Q: The target is a DUF3972 domain-containing protein from Helicobacter, and the binder is an 81-residue minibinder.
Target sequence: MHQLINLDHFSALTNITKEELDSKLIHEYSGEKFIHPIDAINIFLQKIDNQLLAIDMNGNILEPIFLEKTIQTITFFYETLLKNKTEASTDIIQENQLLKNTLVSLQEECQTYQLQIQNLQKEVDKKNEEIEFLQRKYKLMWGKVSNIGGIKD
Starting binder sequence: MKEIKKKKKQLLRIVDVLMAFLKWALKELEEEIERRGKEKGDDDDDDVERNLEEYEEIAEELEELIQEAKEIKKKLKKILK

Predicted starting complex, target first:
Amino acid sequence: MHQLINLDHFSALTNITKEELDSKLIHEYSGEKFIHPIDAINIFLQKIDNQLLAIDMNGNILEPIFLEKTIQTITFFYETLLKNKTEASTDIIQENQLLKNTLVSLQEECQTYQLQIQNLQKEVDKKNEEIEFLQRKYKLMWGKVSNIGGIKD
Amino acid sequence: MKEIKKKKKQLLRIVDVLMAFLKWALKELEEEIERRGKEKGDDDDDDVERNLEEYEEIAEELEELIQEAKEIKKKLKKILK
Repeated sequence: MHQLINLDHFSALTNITKEELDSKLIHEYSGEKFIHPIDAINIFLQKIDNQLLAIDMNGNILEPIFLEKTIQTITFFYETLLKNKTEASTDIIQENQLLKNTLVSLQEECQTYQLQIQNLQKEVDKKNEEIEFLQRKYKLMWGKVSNIGGIKD
Repeated sequence: MKEIKKKKKQLLRIVDVLMAFLKWALKELEEEIERRGKEKGDDDDDDVERNLEEYEEIAEELEELIQEAKEIKKKLKKILK
């Protein structure tokens, strides 16, 4: 939002009417219309070229090198700003992807642990059944020995 | 005479528009430099410092162009006083 020019201000500054603008370049927020500064300067530059041809001077009052340097510097600034914001956004996207990959790896690891726990529980249950079987077998044998020999404390 | 005054007025307006764009860009750049300074905070990030140096170089160019625009305006006003 801070990088957009109010269209009414642009029109008042440049005398370029809203009807001369490609509607794709116009952005609307809260009932007000805006234009991106790069689009604004490019549209103005196109109008300047036509005006300079119409008022080409016997005196070189507005030097072409000043126009070229102004255009290049403003364009370079906004391209640099866009590049730096895009790089920051790319870093966030890359970090987001790394976090997603880490989450998937942790989920797979948790699933592996769940399977290991299930297998260990099966082994515990099996060994408990074996222990119960052996305990019943000993109880029967011990009962037979006790009846034969008569056990006391 | 009358046509030269009309051309002078048109050129003054063009210079004013260019100066407005230059000042607008400089203001946005100064705000971005301040914003970047706050985000840098605790880290010596070489990428952030390189970006700030880039922005400061652009700010110097914008200031020079604004000064040139002012000088062009002075020259234009002297024509057919």

A: Every structure and every binding outcome discussed here is computed, not measured.

Q: The first mutation is Leu65Asn, in the binder's second helix. In the template, for now the starting design, Leu65 lies against the target's Phe66, Lys69 and Thr73. Is the Leu65Asn mutant a weaker or stronger partner for the target?

A: Weaker, the predictions say, so the template stays as it is. Asn65 has no reliably predicted position against the target. A likely reason is that a polar amide is a poor replacement for a greasy side chain beside Phe66.

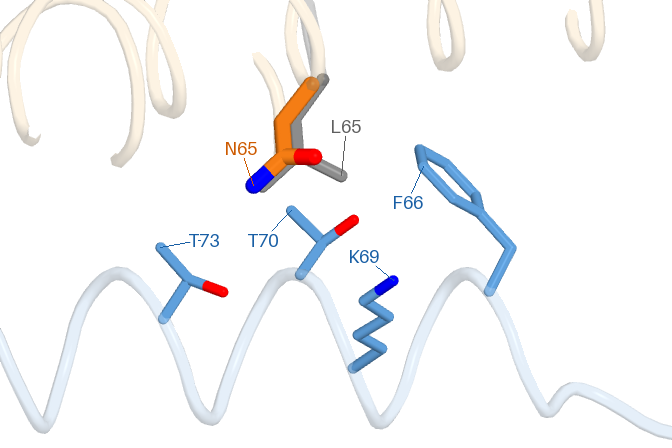
Close-up of Leu65Asn, with the old side chain in gray, the new one in orange and the target's Phe66, Lys69, Thr70 and Thr73 in blue. These views use one predicted model apiece and draw its polar contacts as dashes; a bond that most other predictions lack is treated as absent in the text.

Q: Next is Glu28Asp, in the first helix. The template's Glu28 touches the target's Gln3, Phe77 and Tyr78, and hydrogen-bonds to Tyr78. Does Glu28Asp leave the binder binding the target better or worse than the template?

A: Better, by prediction, and Asp28 joins the template. The shorter acid loses Gln3 but keeps Phe77, Tyr78 and the hydrogen bond. Nearby, the binder's Ala25 gains contact with Tyr78, while its Ala69, in the other helix, loses Phe66. The side chain keeps its charge and its main partner, though the contacts alone don't clearly explain a gain.

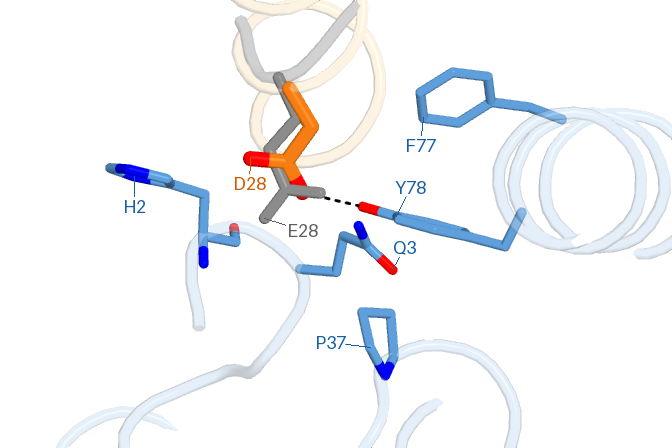
Close-up of Glu28Asp with the target's His2, Gln3, Pro37, Phe77 and Tyr78.

Q: Now a triple mutant, Leu18Met/Glu32Asp/Glu68Ala. Leu18 and Glu32 are in the first helix, resting on the target's Leu67 and Leu81. Glu68, in the second, lies against Phe66 and forms a salt bridge with Lys69. True or false: this mutant binds the target less tightly than the template does.

A: True, it is predicted to bind much less tightly, and none of the three mutations is kept. No new side chain has a dependable modelled position at the interface. Alanine has no charge to pair with Lys69, which may contribute, but the three effects can't be separated.

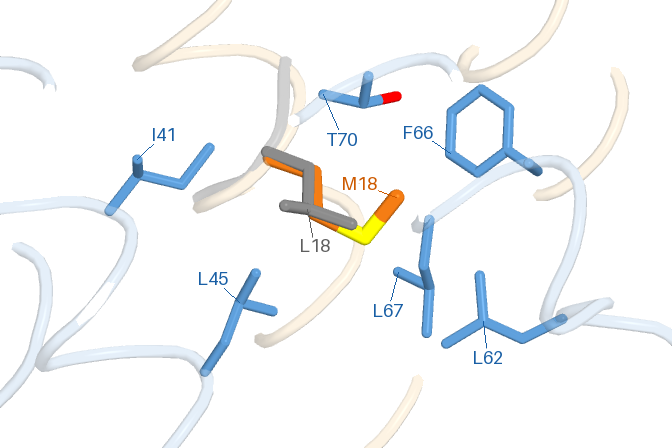
Close-up of Leu18Met, laid onto the earlier design's pose, with the target's Ile41, Leu45, Leu62, Phe66, Leu67 and Thr70.

Q: Leu11Gln/Arg35Glu changes two first-helix positions. Leu11 rests on the target's Leu62, and Arg35 sits near Lys85, another positive charge. Is this mutant better, worse, or the same as the template for binding the target?

A: Better, according to the predictions, and both mutations enter the template. Gln11 still touches Leu62 and adds a hydrogen bond to the backbone of Leu52. Glu35 makes no lasting contact, but the like charges no longer face each other. The binder's Lys7 and Lys8 also gain hydrogen bonds to the backbone of Ala54 and Gly59, and its Ala69 regains Phe66. The new polar contact and the relieved repulsion could both help; their shares are unknown.

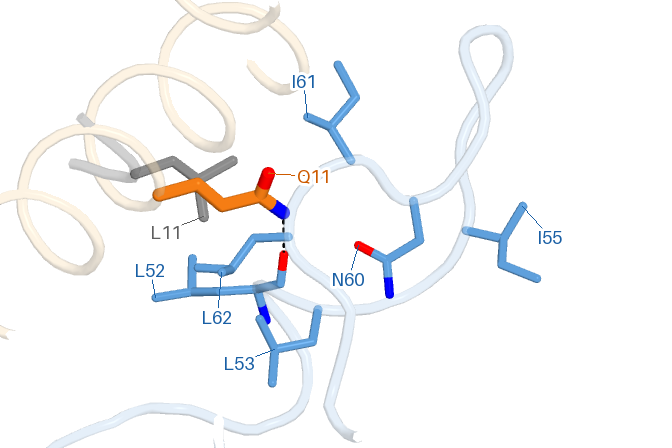
Close-up of Leu11Gln with the target's Leu52, Leu53, Ile55, Asn60, Ile61 and Leu62.

Q: Glu61Gln is in the second helix, where Glu61 only grazes the target's Thr73. Could this mutation cost the binder some of its grip on the target?

A: No, the predicted grip stays about as before, and the template keeps Glu61. Gln61 grazes Thr73 just as lightly. Elsewhere the binder's Leu18 gains Thr70 and its Ile4 loses Met57. Losing a charge probably matters little where the side chain has so little to do.

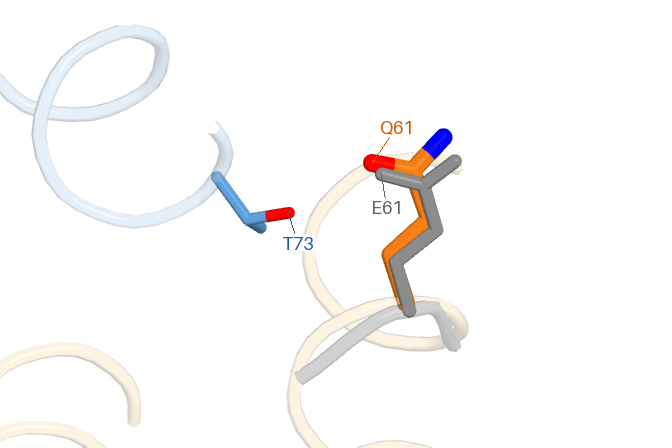
Close-up of Glu61Gln with the target's Thr73.

Q: The next mutant is Trp24Met/Asp47Arg/Asn51Gln. Trp24, in the first helix, covers the target's Ile5 and Leu13. At the start of the second helix, Asp47 has no lasting contact and Asn51 only brushes Asn84. Is this mutant a weaker or stronger partner for the target?

A: Stronger, it appears from the predictions, and all three mutations go into the template. Met24 keeps Ile5 but gives up Leu13. Arg47 reaches Ala88 and forms a salt bridge with Asp91, while Gln51 rests on Asn84 and hydrogen-bonds to Glu87. The binder's Arg50 now pairs with Glu87 too, though it also lies near the like-charged Lys83. New polar and charged contacts with this acidic patch plausibly help, but no mutant tests the three changes apart.

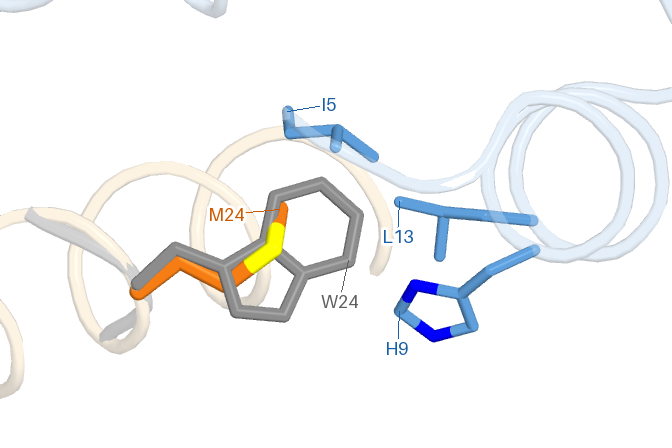
Close-up of Trp24Met with the target's Ile5, His9 and Leu13.

Q: Ile72Gln is in the second helix, where Ile72 sits against the target's Ile61, Leu62 and Phe66. Does it leave the binder binding the target better or worse than the template?

A: Worse, by prediction, so Ile72 stays. Gln72 still meets Leu62 and Phe66 but loses Ile61. The binder's Lys7 and Lys75 lose Leu52 and Ile61, while its Arg13 gains a hydrogen bond to Asn15. Putting a polar amide among three hydrophobic target residues is the likely problem.

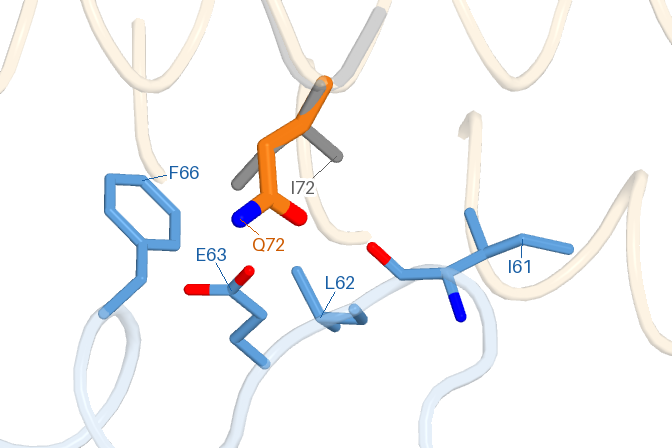
Close-up of Ile72Gln with the target's Ile61, Leu62, Glu63 and Phe66.

Q: Val17Thr/Leu29Tyr changes two first-helix residues. Val17 touches the target's Leu13 and Phe44, and Leu29 touches Phe77. True or false: this mutant binds the target less tightly than the template does.

A: True, it is predicted to bind far less tightly, and neither mutation is kept. Yet Thr17 stays on Phe44 and hydrogen-bonds to the backbone of Leu13, and Tyr29 stays on Phe77. Farther along the helix, Lys7 and Gln10 lose Leu52 and Lys8 loses its salt bridge with Asp56, while Gln11 finds new hydrogen bonds to Asn60 and the backbone of Leu62, and Leu18 gains Thr70. The contacts at the two mutated sites don't explain so large a drop, nor show which mutation causes it.

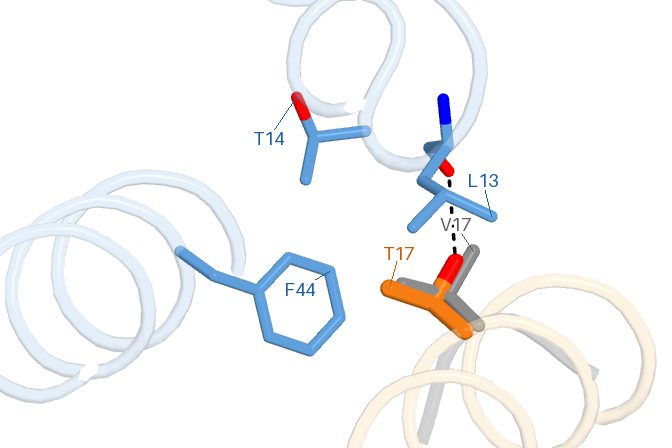
Close-up of Val17Thr with the target's Leu13, Thr14 and Phe44.

Q: Leu22Asn/Ile72Gln pairs a first-helix mutation with one already seen. Leu22 rests on the target's Thr70 and Ile74; Ile72 sits on Ile61, Leu62 and Phe66. Is this mutant better, worse, or the same as the template for binding the target?

A: Worse, the predictions indicate, and the template is unchanged. Both new side chains keep only light contact: Asn22 with Thr70 and Ile74, Gln72 with Ile61, Leu62 and Glu63. The binder's Glu68 loses its salt bridge with Lys69, though Leu18 gains Thr70. Ile72Gln is already predicted to be harmful alone, so what Leu22Asn adds is unclear.

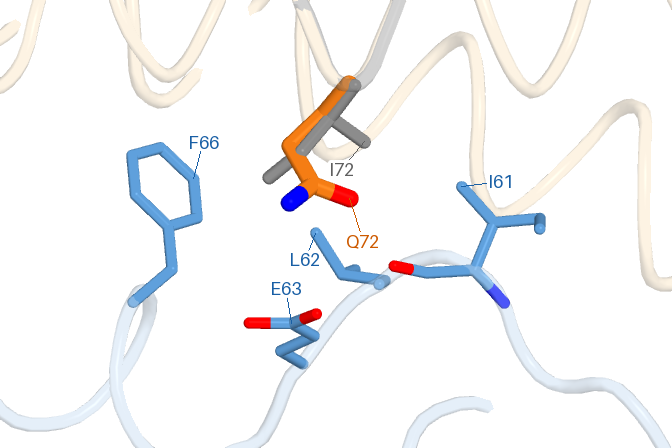
Close-up of Ile72Gln, from the mutant with Leu22Asn, with the target's Ile61, Leu62, Glu63 and Phe66.

Q: Asp43Arg/Asp44Pro/Ile72Gln brings in the loop between the helices. Asp43 and Asp44 make no lasting contact with the target, while Ile72 has the same three hydrophobic partners. Could these mutations cost the binder some of its grip on the target?

A: Yes, the grip is predicted to loosen, and none of them is kept. Arg43 only grazes Glu95, Pro44 touches nothing steadily, and Gln72 retains only Phe66. The binder's Lys8, Arg47 and Glu68 lose Asp56, Ala88 and Lys69, while Lys8 gains Ile61. Ile72Gln is probably enough to account for the decline; the loop mutations can't be judged from this.

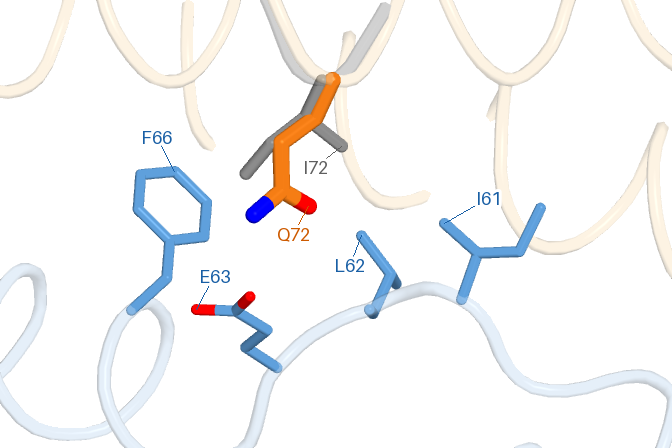
Close-up of Ile72Gln, from the mutant with Asp43Arg and Asp44Pro, with the target's Ile61, Leu62, Glu63 and Phe66.

Q: Leu18Phe returns to the first helix. The template's Leu18 touches the target's Phe44, Phe66 and Leu67. Is the Leu18Phe mutant a weaker or stronger partner for the target?

A: Apparently neither, by prediction, and Leu18 stays. Phe18 gives up Phe66 but keeps Phe44 and Leu67, and adds Ile41, Thr70 and Ile71. One hydrophobic side chain replaces another, which probably explains why little changes.

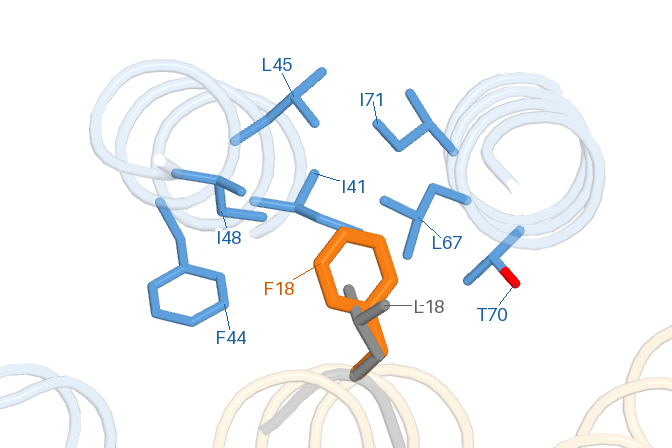
Close-up of Leu18Phe with the target's Ile41, Phe44, Leu45, Ile48, Leu67, Thr70 and Ile71.

Q: Phe21Ile is also in the first helix. Phe21 is surrounded by the target's Ile5, Phe10, Thr14, Ala40, Ile41 and Phe44. Does this mutation leave the binder binding the target better or worse than the template?

A: Worse, and by a large predicted margin, so Phe21 stays. Ile21 keeps only Ile41. Isoleucine is hydrophobic too, so the likely loss is the size and aromatic ring that let phenylalanine reach so many neighbors.

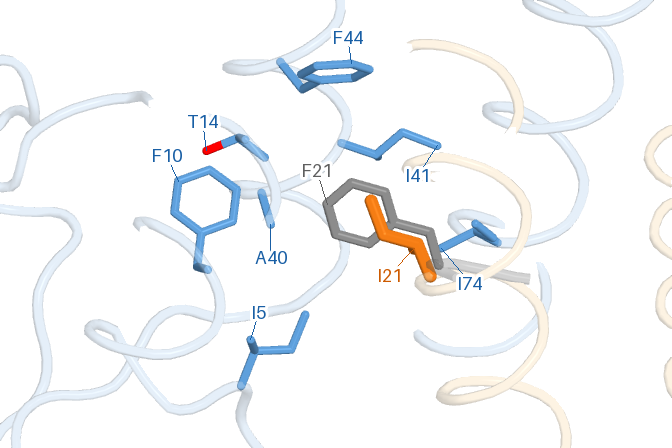
Close-up of Phe21Ile with the target's Ile5, Phe10, Thr14, Ala40, Ile41, Phe44 and Ile74.

Q: Glu56Leu is in the second helix, where Glu56 makes no lasting contact with the target. True or false: the Glu56Leu mutant binds the target less tightly than the template does.

A: False; predicted binding is roughly equal, and the template keeps Glu56. Leu56 makes no lasting contact either, so the target probably has little way to sense the change.

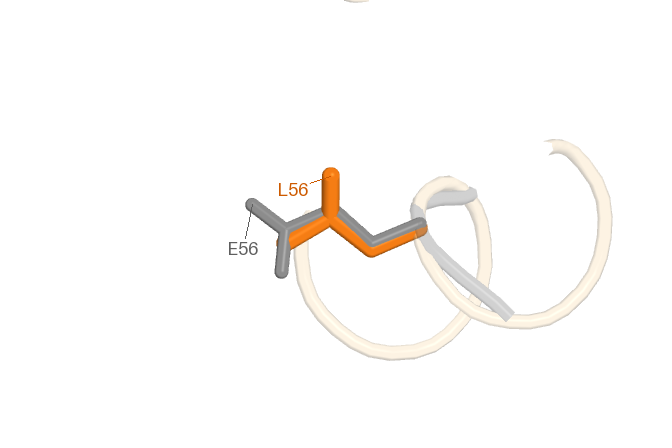
Close-up of Glu56Leu, with no target residue near enough to be drawn.

Q: Asp28Ser revisits a position already changed. Asp28 touches the target's Phe77 and hydrogen-bonds to Tyr78. Is the Asp28Ser mutant better, worse, or the same as the template for binding the target?

A: About the same, by prediction, and Asp28 stays. Ser28 keeps Phe77 but trades the hydrogen bond to Tyr78 for contact and a hydrogen bond with Gln3. The binder's Arg47 loses Ala88. One polar contact seems to make up for the other, which suggests that a negative charge isn't essential here.

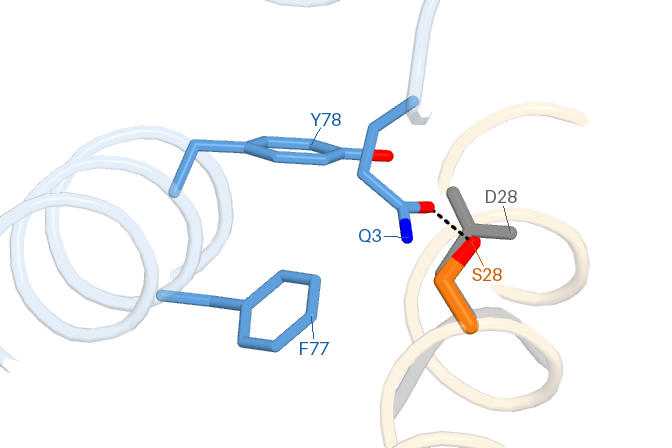
Close-up of Asp28Ser with the target's Gln3, Phe77 and Tyr78.

Q: Gln11Trp/Arg13His changes two first-helix residues. Gln11 touches the target's Leu62 and hydrogen-bonds to the backbone of Leu52; Arg13 hydrogen-bonds to the backbone of Leu13. Could these mutations cost the binder some of its grip on the target?

A: Yes, the predicted grip loosens, and neither is kept. Trp11 moves to Asp56 and Ile61, and His13 rests on Thr14, so both hydrogen bonds vanish. The binder's Lys7, Lys8 and Leu18 lose Leu52, Asp56 and Phe66, while Ile14 gains Leu52. The lost polar contacts are a plausible cause, but the two mutations aren't separated.

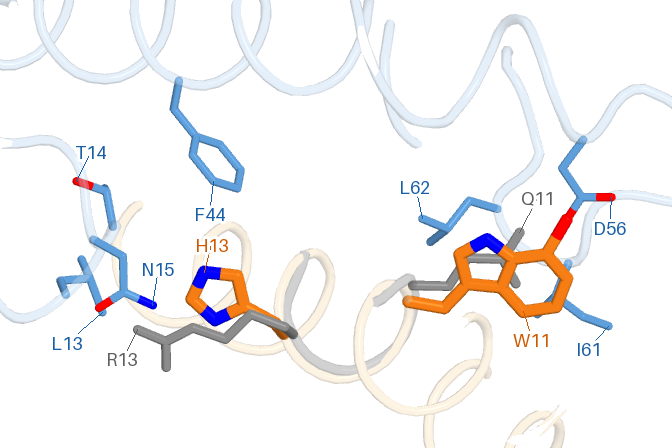
Close-up of Gln11Trp and Arg13His with the target's Leu13, Thr14, Asn15, Phe44, Asp56, Ile61 and Leu62.

Q: Lys7Trp/Leu18Thr is in the first helix as well. Lys7 touches the target's Leu52 and hydrogen-bonds to the backbone of Gln51 and Ala54. Leu18 rests on Phe44, Phe66 and Leu67. Is this mutant a weaker or stronger partner for the target?

A: Weaker, it appears from the predictions, so the template stands. Trp7 touches only Ala54, without the hydrogen bonds, and Thr18 meets Phe66 and Thr70. The binder's Lys8, Gln10 and Gln11 lose Asp56, Leu52 and the backbone of Leu52, while Ile14 gains Leu52. Lost polar contacts at 7 and a smaller, more polar residue at 18 may both matter; their shares are unknown.

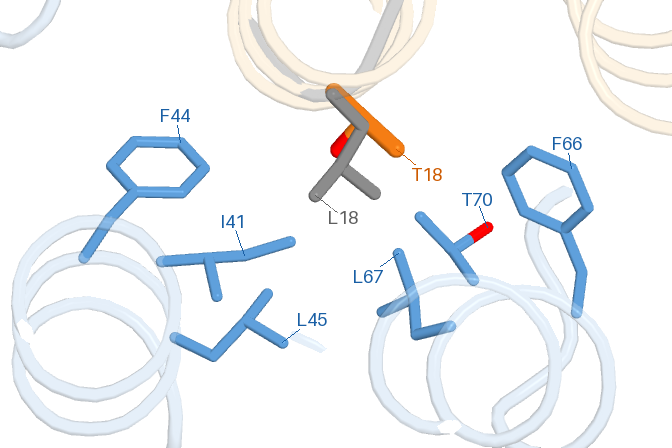
Close-up of Leu18Thr with the target's Ile41, Phe44, Leu45, Phe66, Leu67 and Thr70.

Q: Which design is the overall best?

A: The template as it now stands, carrying Leu11Gln, Trp24Met, Glu28Asp, Arg35Glu, Asp47Arg and Asn51Gln. It is predicted to bind far better than the starting design, though whether it really binds is unknown.
Final binder sequence: MKEIKKKKKQQLRIVDVLMAFLKMALKDLEEEIEERGKEKGDDDDDRVERQLEEYEEIAEELEELIQEAKEIKKKLKKILK

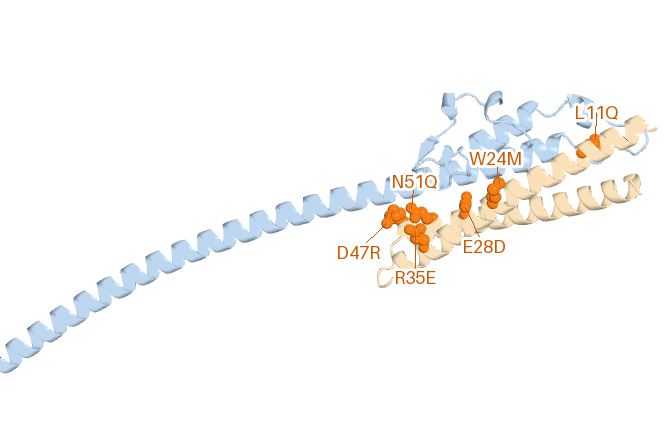
The whole final complex, with the target in pale blue, the binder in pale orange and the side chains that differ from the start as orange spheres.

Q: So what does this target want from a binder?

A: The predictions favor two helices with a hydrophobic core and polar contacts around it. Phe21 is the clearest anchor: it calls for a large aromatic side chain, and even isoleucine falls far short. Leu65 and Ile72 should stay hydrophobic, since asparagine at 65 and glutamine at 72 are each predicted to weaken binding on their own. Position 18 accepts leucine or phenylalanine; methionine and threonine appear only in weaker combinations, so their own effects are uncertain.

Around that core, the predictions favor a short polar side chain at 28, where aspartate beats glutamate and serine matches aspartate. Glutamine at 11, and arginine at 47 with glutamine at 51 facing Glu87 and Asp91, belong to improved combinations, so their individual value is likely but unproven. Lys7 and Arg13 are best left alone for now, because tryptophan and histidine there come only with predicted losses. Positions 56 and 61 tolerate the single changes tried, and offer little to gain from them.

What to avoid, on these predictions, is a polar amide against the target's hydrophobic Ile61, Leu62 and Phe66, a shrunken side chain at 21, and a positive charge facing Lys85, though that last point rests on a paired change.